The target is a DUF1653 domain-containing protein from the unclassified Parcubacteria group, and the binder is a minibinder.

Target sequence: MDPARVRPGVYRHYKGSDYLVFGSALDANTGEEMLFYRSYLGGGGCIWVRPRKEFFEEIEKEGYKGPRFRPVRQF
Starting binder sequence: SSEEERRELEEALLRELRRVEEQLEELEAPPVALRGDGEPKEENDDYVDVFVPKNGASDSVIDMLRQIRAQLRAILARYLQ

In silico complex, binder last:
């Protein structure tokens, strides 16, 4: 089964920060599609990993209702 | 300009490919005497722990990094000259 690939690019977190998604992969143990991303302009060294469905999940937190990340610019 | 923005994104993805390749080279290298005995990070540096797996416990992370390397190489093939 070939997972639908997320386009690499810049995505905006609901709190306003931008992240570069640079790839996706299936976790062989769980079968989940995981997105790999890093702060785009913050210069942080850490890679964030999150299931694809959580990355685009509709959320409701602190007065916000909408997707966790929105696309900004994709390759 | 939109060309400038695309170039910046391309350069960012090239940097990530280089980082993934370096991480995989380190993780796939034969063990050396001091490789696993380095000073561990504090628990509060948890994001580094995601990318620096423990011995043997990280096969899924290595496999995922291989998948990302292949994807980035394919996307950036004309720029890797």
């Amino acid at each position: 089964m070939d997972p639908a690939r997320v386009r690499p690019g810049v995505y905006r977190h609901y709190k306003g920060s931008d992240y570069l998604v640079f790839g996706s992969a299936l976790d062989a143990n769980t079968g989940e599609e995981m997105l790999f991303y890093r702060s785009y302009l913050g210069g942080g060294g850490c890679i964030w990993v999150r299931p694809r469905k959580e990355f685009f999940e509709e959320i409701e937190k602190e007065g916000y209702k909408g997707p966790r990340f929105r696309p900004v610019r994709q390759f | 300009s939109s060309e400038e923005e695309r170039r910046e994104l391309e350069e960012a993805l090239l940097r990530e490919l280089r980082r993934v390749e370096e991480q995989l080279e380190e993780l796939e290298a034969p063990p050396v005497a001091l490789r696993g005995d380095g000073e561990p990070k504090e628990e509060n540096d948890d994001y580094v722990d995601v990318f620096v797996p423990k011995n043997g416990a990280s096969d899924s992370v290595i496999d995922m990094l291989r998948q990302i390397r292949a994807q980035l190489r394919a996307i950036l093939a004309r720029y890797l000259q």

All structures and all binding effects described here are computed predictions, not measurements.

Problem: The starting design is the first parent, meaning the best design so far, and each variant is built on the current parent. Met64 lies on the binder's second helix, where its side chain rests against the target's Ala25, Leu26, Asp27, Met34 and Phe36. The mutation is leucine in place of Met64. Does another greasy side chain of similar size serve as well?

Solution: Predicted affinity decreases, so the parent stays. The model no longer settles on a trustworthy placement, and Leu64's contacts can't be read. Leucine is as greasy as methionine but branched and less flexible, so shape is the likely problem.

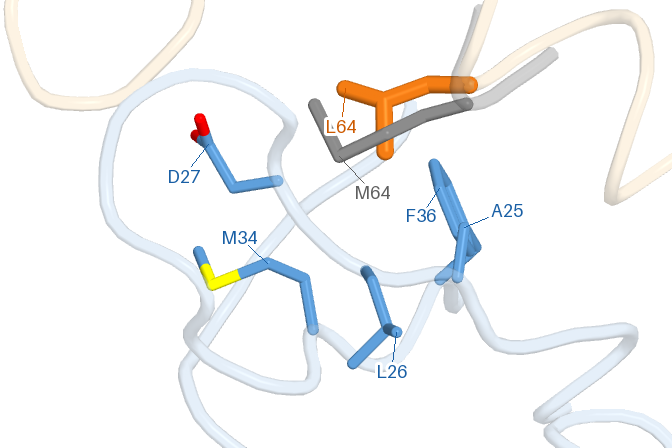
Leucine in place of Met64, with the old side chain in gray, the new one in orange and the target's Ala25, Leu26, Asp27, Met34 and Phe36 in blue. Dashes in these pictures mark polar contacts in a single prediction; only those that persist from model to model count as bonds in the text.

Problem: Phe51 sits on the binder's second strand and touches the target's Ile47. This variant carries tryptophan in place of Phe51, a larger aromatic ring. Does more surface mean more grip?

Solution: Predicted affinity is essentially unchanged, and the parent is kept. Trp51 makes no lasting contact with the target. The extra size apparently finds nothing to rest on, though the contacts don't show what offsets the loss of Ile47.

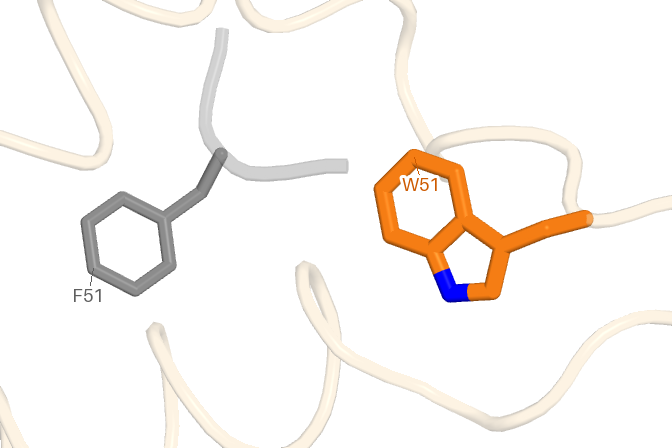
Tryptophan in place of Phe51, with the old binder laid onto the new pose and no target residue close enough to be drawn.

Problem: Two mutations fall in a binder loop away from the target: lysine in place of Val32 and alanine in place of Gly38. Neither old residue has a steady contact with the target. Can changes out here matter?

Solution: They can, in the model: the pair brings a predicted gain, and both mutations pass into the new parent. Yet neither Lys32 nor Ala38 touches the target steadily, so the contacts don't explain the result. Nor can the two be told apart. One possibility is that the loop itself benefits, since lysine suits water better than valine does.

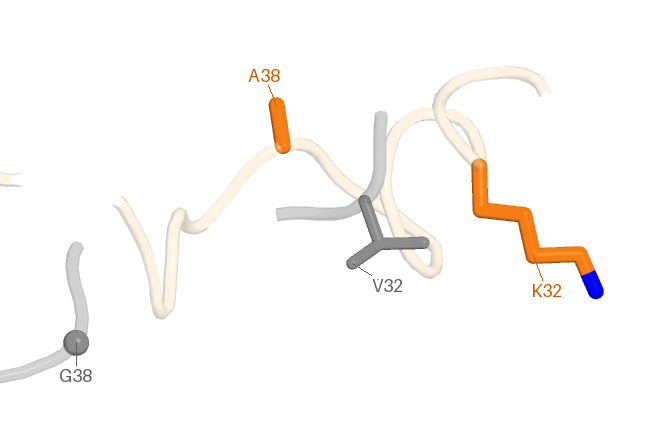
Lysine in place of Val32 and alanine in place of Gly38, with no target residue close enough to be drawn.

Problem: Back to Met64, still set against the target's Ala25, Leu26, Asp27, Met34 and Phe36. Now valine takes its place, greasy but shorter. Is greasiness enough?

Solution: The variant shows a predicted loss, and the parent is unchanged. Its binding arrangement is too uncertain to list contacts for Val64. Valine probably reaches less far than methionine and leaves part of this patch uncovered.

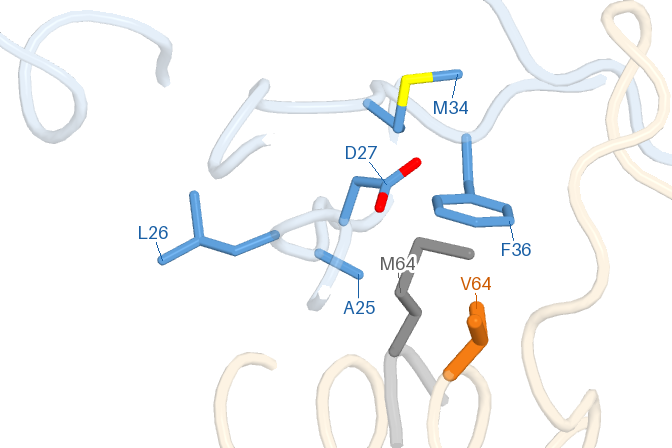
Valine in place of Met64, with the target's Ala25, Leu26, Asp27, Met34 and Phe36 drawn.

Problem: This variant has tryptophan in place of Glu5 and methionine in place of Ile68. Glu5, on the first helix, forms a salt bridge with the target's Arg73. Ile68, on the second, lies against the target's Phe22, Gly23 and Phe36. What happens when both change?

Solution: Predicted affinity drops sharply, and the parent remains. No reliable pose emerges, so the new side chains' contacts are unknown. Tryptophan has no charge with which to pair with Arg73, which may contribute, but the two mutations can't be separated.

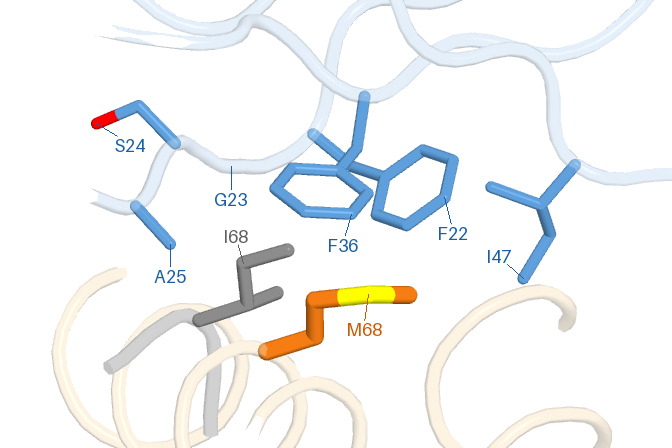
Methionine in place of Ile68, with the target's Phe22, Gly23, Ser24, Ala25, Phe36 and Ile47 drawn.

Problem: Two mutations again: glutamine in place of Glu10 and arginine in place of Met64. Glu10, on the first helix, touches the target's Phe75, while Met64 holds its usual place over Ala25, Leu26, Asp27, Met34 and Phe36. Could arginine exploit the acidic Asp27 in that patch?

Solution: The model says no, with a large predicted loss, and the parent stands. The complex can't be placed with confidence. Arginine's charge is likely a poor match for a patch that is mostly greasy, although the change at position 10 may share the blame.

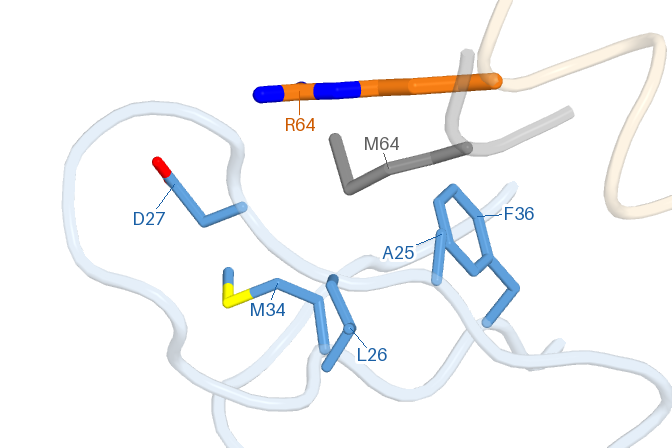
Arginine in place of Met64, with the target's Ala25, Leu26, Asp27, Met34 and Phe36 drawn.

Problem: On the first helix, arginine replaces Ala12 and glutamate replaces Arg19. Ala12 only grazes the target's Leu20 and Tyr40. Arg19 lies against the target's Arg38, where like charges meet, but its side chain also hydrogen-bonds to the backbone of the target's Gly43. Is this a good trade?

Solution: Predicted affinity decreases, and the parent is retained. The new contacts remain unresolved for want of a dependable pose. A long, charged arginine may fit badly where small Ala12 sat, but the pair leaves open which mutation does the harm.

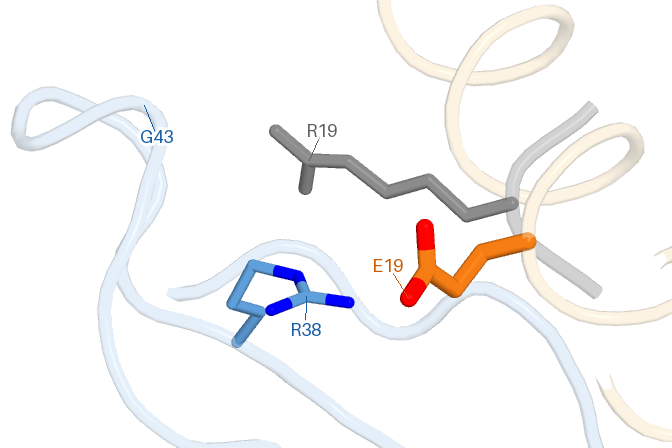
Glutamate in place of Arg19, with the variant laid onto the earlier design's pose and the target's Arg38 and Gly43 drawn.

Problem: Leu13, on the first helix, nestles against the target's Pro8, Leu20, Phe22 and Phe75. The mutation is glutamine in place of Leu13, which keeps a moderate size but adds a polar end. Can this spot accept it?

Solution: A severe predicted loss follows, so the parent goes on as before. The model can't fix how the variant would sit. The likely reason is polarity: glutamine's amide gains little among greasy neighbors and pays for leaving water.

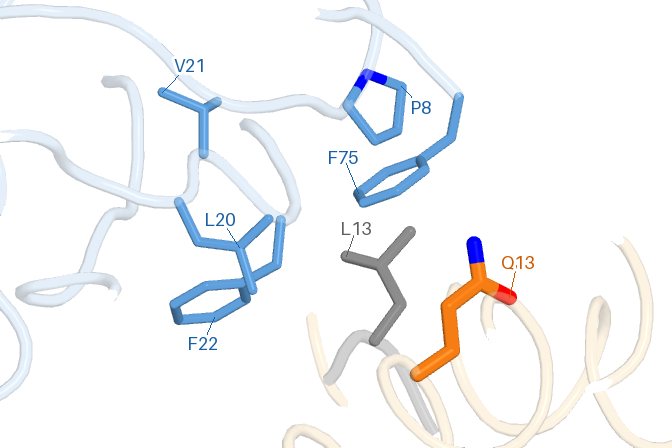
Glutamine in place of Leu13, with the target's Pro8, Leu20, Val21, Phe22 and Phe75 drawn.

Problem: Pro30 belongs to the binder loop that follows the first helix and has no steady contact with the target. Here lysine stands in place of Pro30. What could a flexible, charged residue do there?

Solution: Predicted affinity increases, and Lys30 joins the parent. Lys30 itself still makes no steady contact. Elsewhere, though, the binder's Asp45 now forms a salt bridge with the target's Lys61, and its Asp46 forms one with Lys15. These opposite-charge pairs may account for the gain, but the contacts don't show how position 30 would bring them about.

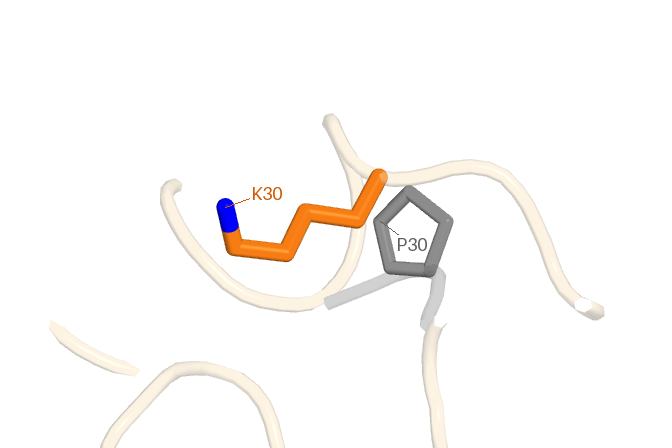
Lysine in place of Pro30, with the old binder laid onto the new pose and no target residue close enough to be drawn.

Problem: The next residue along, Pro31, is also clear of the target. The variant has valine in place of Pro31. Is this proline as replaceable as its neighbor?

Solution: Predicted affinity falls steeply, and the parent is not replaced. No firm pose is found. With no contact to lose, the cause may lie within the binder: proline is unusually rigid, and the loop may rely on that here.

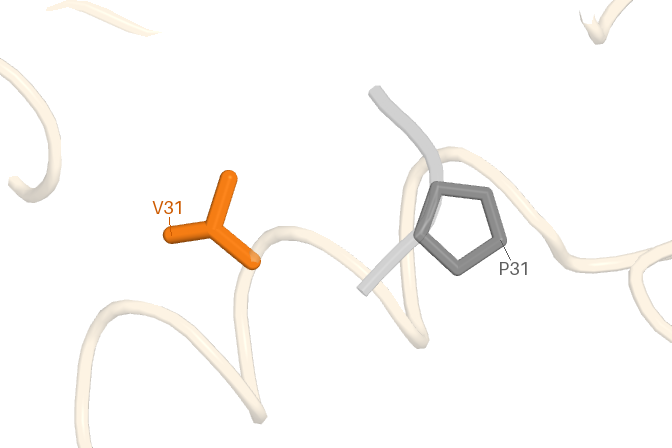
Valine in place of Pro31, with the variant laid onto the earlier design's pose and no target residue close enough to be drawn.

Problem: Valine goes in place of Leu13, and arginine in place of Ser60. Leu13 still fills its greasy site by the target's Pro8, Leu20, Phe22 and Phe75. Ser60, on the second helix, brushes lightly against the target's Asp27 and Asn29. Can a shorter greasy residue hold the first site while arginine reaches for Asp27?

Solution: The pair costs a great deal of predicted affinity, and the parent holds. Since the pose is unsure, there is no evidence that Arg60 ever meets Asp27. Valine's smaller size may leave a gap at position 13, but Arg60 could equally be at fault.

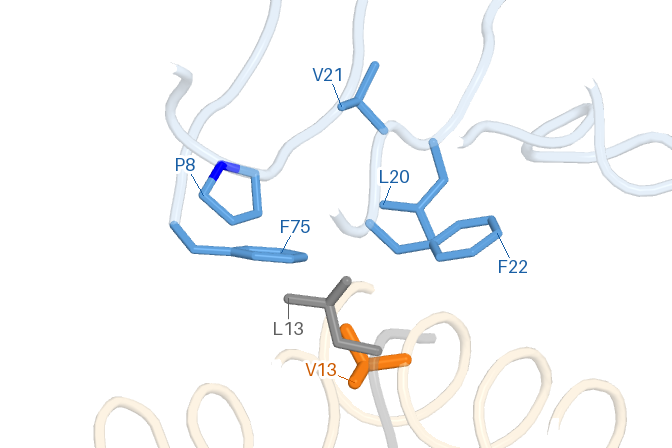
Valine in place of Leu13, with the target's Pro8, Leu20, Val21, Phe22 and Phe75 drawn.

Problem: Two first-helix mutations come together: tryptophan in place of Glu10, which touches the target's Phe75, and glutamate in place of Arg19. Arg19 still has the target's Arg38 close by and its hydrogen bond to the backbone of Gly43. How does this pairing fare?

Solution: It gives a predicted gain, and both mutations enter the parent. Trp10 keeps the contact with Phe75, while Glu19 only skims Arg38. The binder's Ile68 now reaches Ala25 and its Tyr79 reaches Phe75, while Leu9 lets go of Gly9 and Leu76 of Phe75. Removing the clash of like charges at Arg38 may help, but the two mutations aren't isolated.

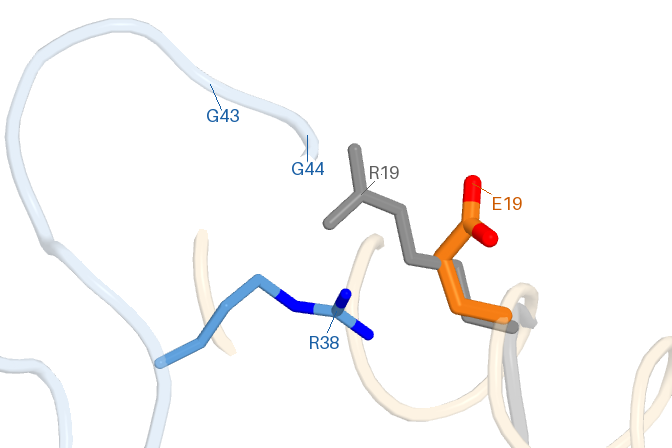
Glutamate in place of Arg19, with the target's Arg38, Gly43 and Gly44 drawn.

Problem: Glu16, on the first helix, forms a salt bridge with the target's Arg38 and also lies against Leu20 and Phe22. The mutation is alanine in place of Glu16. How much does that side chain matter?

Solution: Predicted affinity decreases, so the parent keeps Glu16. Ala16 retains only Phe22. The binder's Arg15 moves in beside Arg38, putting like charges together, and its Ala12 gains Tyr40. Arg6 loses Phe75, Leu9 loses Gln74 and Leu13 loses Pro8. The missing salt bridge is a likely part of the cost.

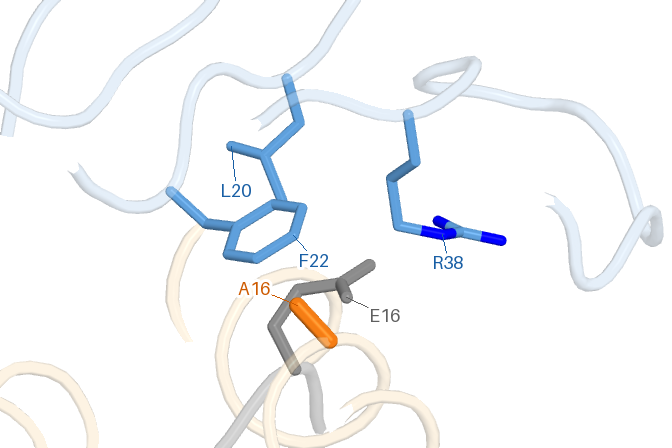
Alanine in place of Glu16, with the target's Leu20, Phe22 and Arg38 drawn.

Problem: Gln67, on the second helix, touches the target's Ala25, and its side chain hydrogen-bonds to the backbone of Leu26. This variant puts phenylalanine in place of Gln67. Would an aromatic ring do better beside so many greasy residues?

Solution: Far from it: the predicted loss is large, and the parent is untouched. The variant has no well-determined pose. Phenylalanine's side chain can't form the hydrogen bond that glutamine's does, which probably matters here.

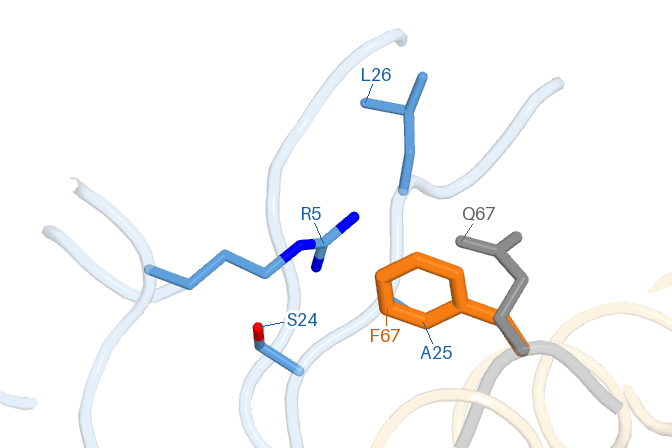
Phenylalanine in place of Gln67, with the variant laid onto the earlier design's pose and the target's Arg5, Ser24, Ala25 and Leu26 drawn.

Problem: Alanine replaces Leu13, and leucine replaces Phe51. Leu13 contacts the target's Pro8, Leu20, Phe22 and Phe75. Phe51, in the current parent, lies against the target's Cys46 and Trp48. Can both sites be trimmed?

Solution: The model predicts a heavy loss of affinity, and the parent survives. Nothing certain can be said of the new contacts. Alanine is probably too small to fill Leu13's place, though the loss of the aromatic ring at position 51 may add to the damage.

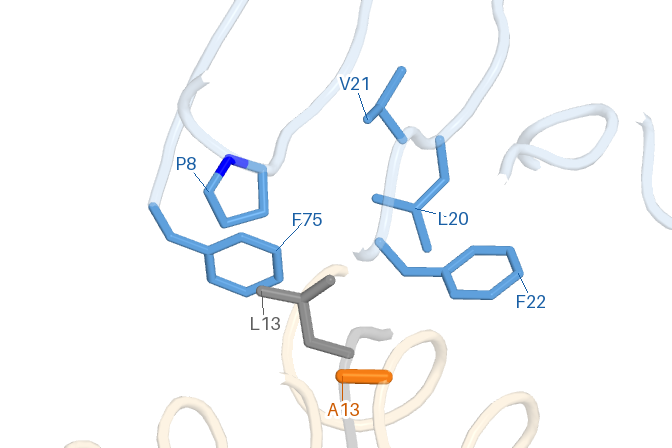
Alanine in place of Leu13, with the target's Pro8, Leu20, Val21, Phe22 and Phe75 drawn.

Problem: Arg78, near the end of the second helix, has no steady contact with the target. Lysine in place of Arg78 keeps the positive charge. Does the swap register at all?

Solution: Hardly, as predicted affinity stays about level and the parent is kept. Lys78 has no steady contact either. The binder's Asp49 does gain a salt bridge with the target's Arg50, yet without a visible benefit. A like-for-like charge swap away from the interface plausibly changes little.

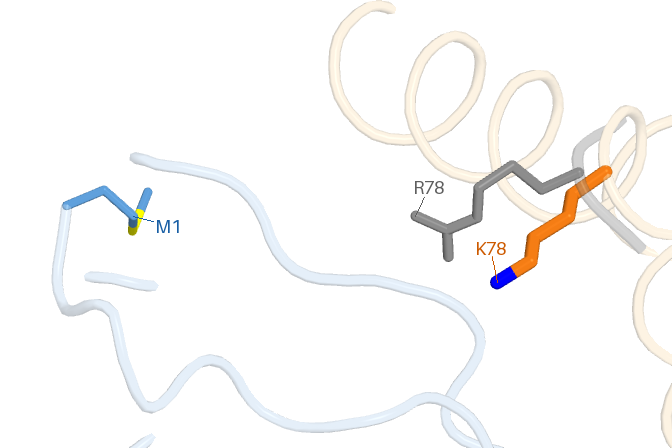
Lysine in place of Arg78, with the target's Met1 drawn.

Problem: Arginine takes the place of Leu13, and methionine the place of Glu16. One mutation puts charge into the greasy site by Pro8, Leu20, Phe22 and Phe75. The other gives up the salt bridge with Arg38 but can still lie against Leu20 and Phe22. Can the interface absorb both?

Solution: It seems to, with predicted affinity about the same, though the parent isn't replaced. The binder shifts on the target. Met16 now covers Pro8, Leu20, Phe22 and Phe75, leaving Arg13 with Phe75 alone. The binder's Glu8 takes up a salt bridge with Arg73 as Glu5 and Leu9 leave it, Ala12 gains Phe75 as Arg6 loses it, and Glu19 meets Phe22. Methionine probably supplies the greasy cover that Leu13 gave.

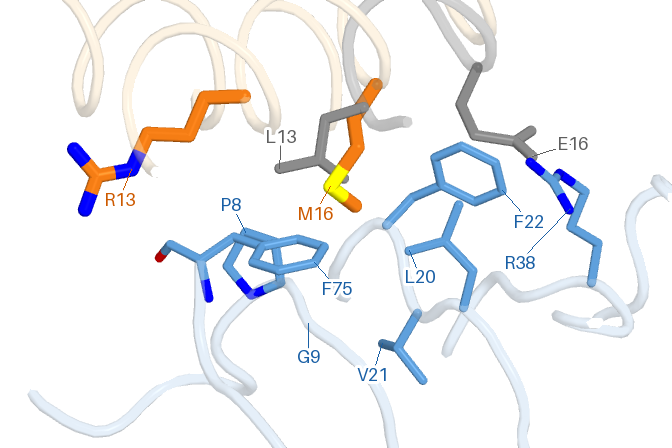
Methionine in place of Glu16 and arginine in place of Leu13, with the target's Pro8, Gly9, Leu20, Val21, Phe22, Arg38 and Phe75 drawn.

Problem: Trp10, carried in the parent, lies against the target's Phe75. The mutation is alanine in place of Trp10. Does this spot need the large ring?

Solution: Apparently not: predicted affinity increases, and Ala10 enters the parent. The small side chain still touches Phe75. Tryptophan's bulk may be more than this position needs, but the contacts alone don't explain why less is better.

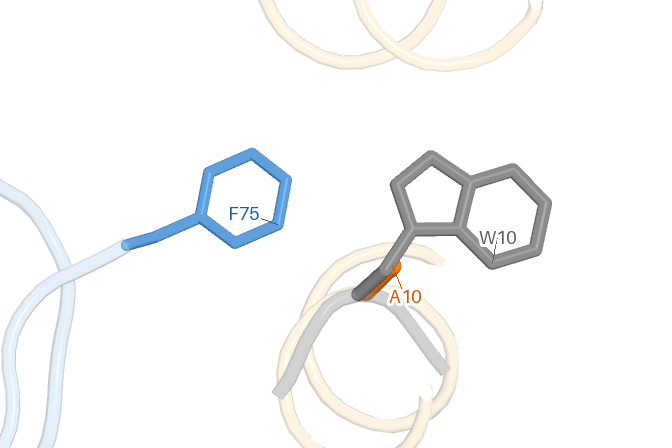
Alanine in place of Trp10, with the target's Phe75 drawn.

That last parent is the best design overall, with a large predicted gain over the start. It carries Ala10, Glu19, Lys30, Lys32 and Ala38.

Final binder sequence: SSEEERRELAEALLRELREVEEQLEELEAKPKALRGDAEPKEENDDYVDVFVPKNGASDSVIDMLRQIRAQLRAILARYLQ

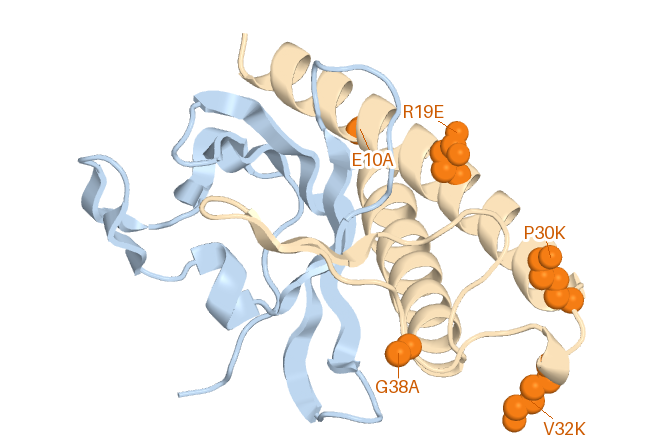
The whole final complex, with the target in pale blue, the binder in pale orange and the side chains that differ from the start as orange spheres.

What does this target want from a binder? The predictions favor two helices that lay greasy side chains on its greasy surface. Met64 is best left alone: leucine and valine each lower predicted affinity, and arginine does worse in a paired variant. Leu13 suits the site by Pro8, Leu20, Phe22 and Phe75. Glutamine alone is very costly there, valine and alanine fail in pairs, and arginine gets by only alongside Met16 in a shifted pose. Ile68 and Leu72, against Phe22, and Ile75, against Pro8 and Phe75, extend the greasy contact, though methionine at 68 was tried only with another mutation and the other two were never changed.

Polar residues earn their place where they have a partner. Gln67 should keep its hydrogen bond to the backbone of Leu26, and an acid at position 16 suits Arg38. Near that arginine, extra positive charge looks unwise, and Glu19 appears in the best design, though its own effect is never isolated. Acidic Asp46 and Asp49 pair with Lys15 and Arg50. At position 10, small alanine is favored over tryptophan.

Away from the contacts, the loop still counts. Lysine is favored at position 30, and Lys32 with Ala38 helps as a pair, but Pro31 is best kept. What the predictions advise against is polarity in the greasy sites, bulk without a place to rest, and the assumption that a residue touching nothing is free to change.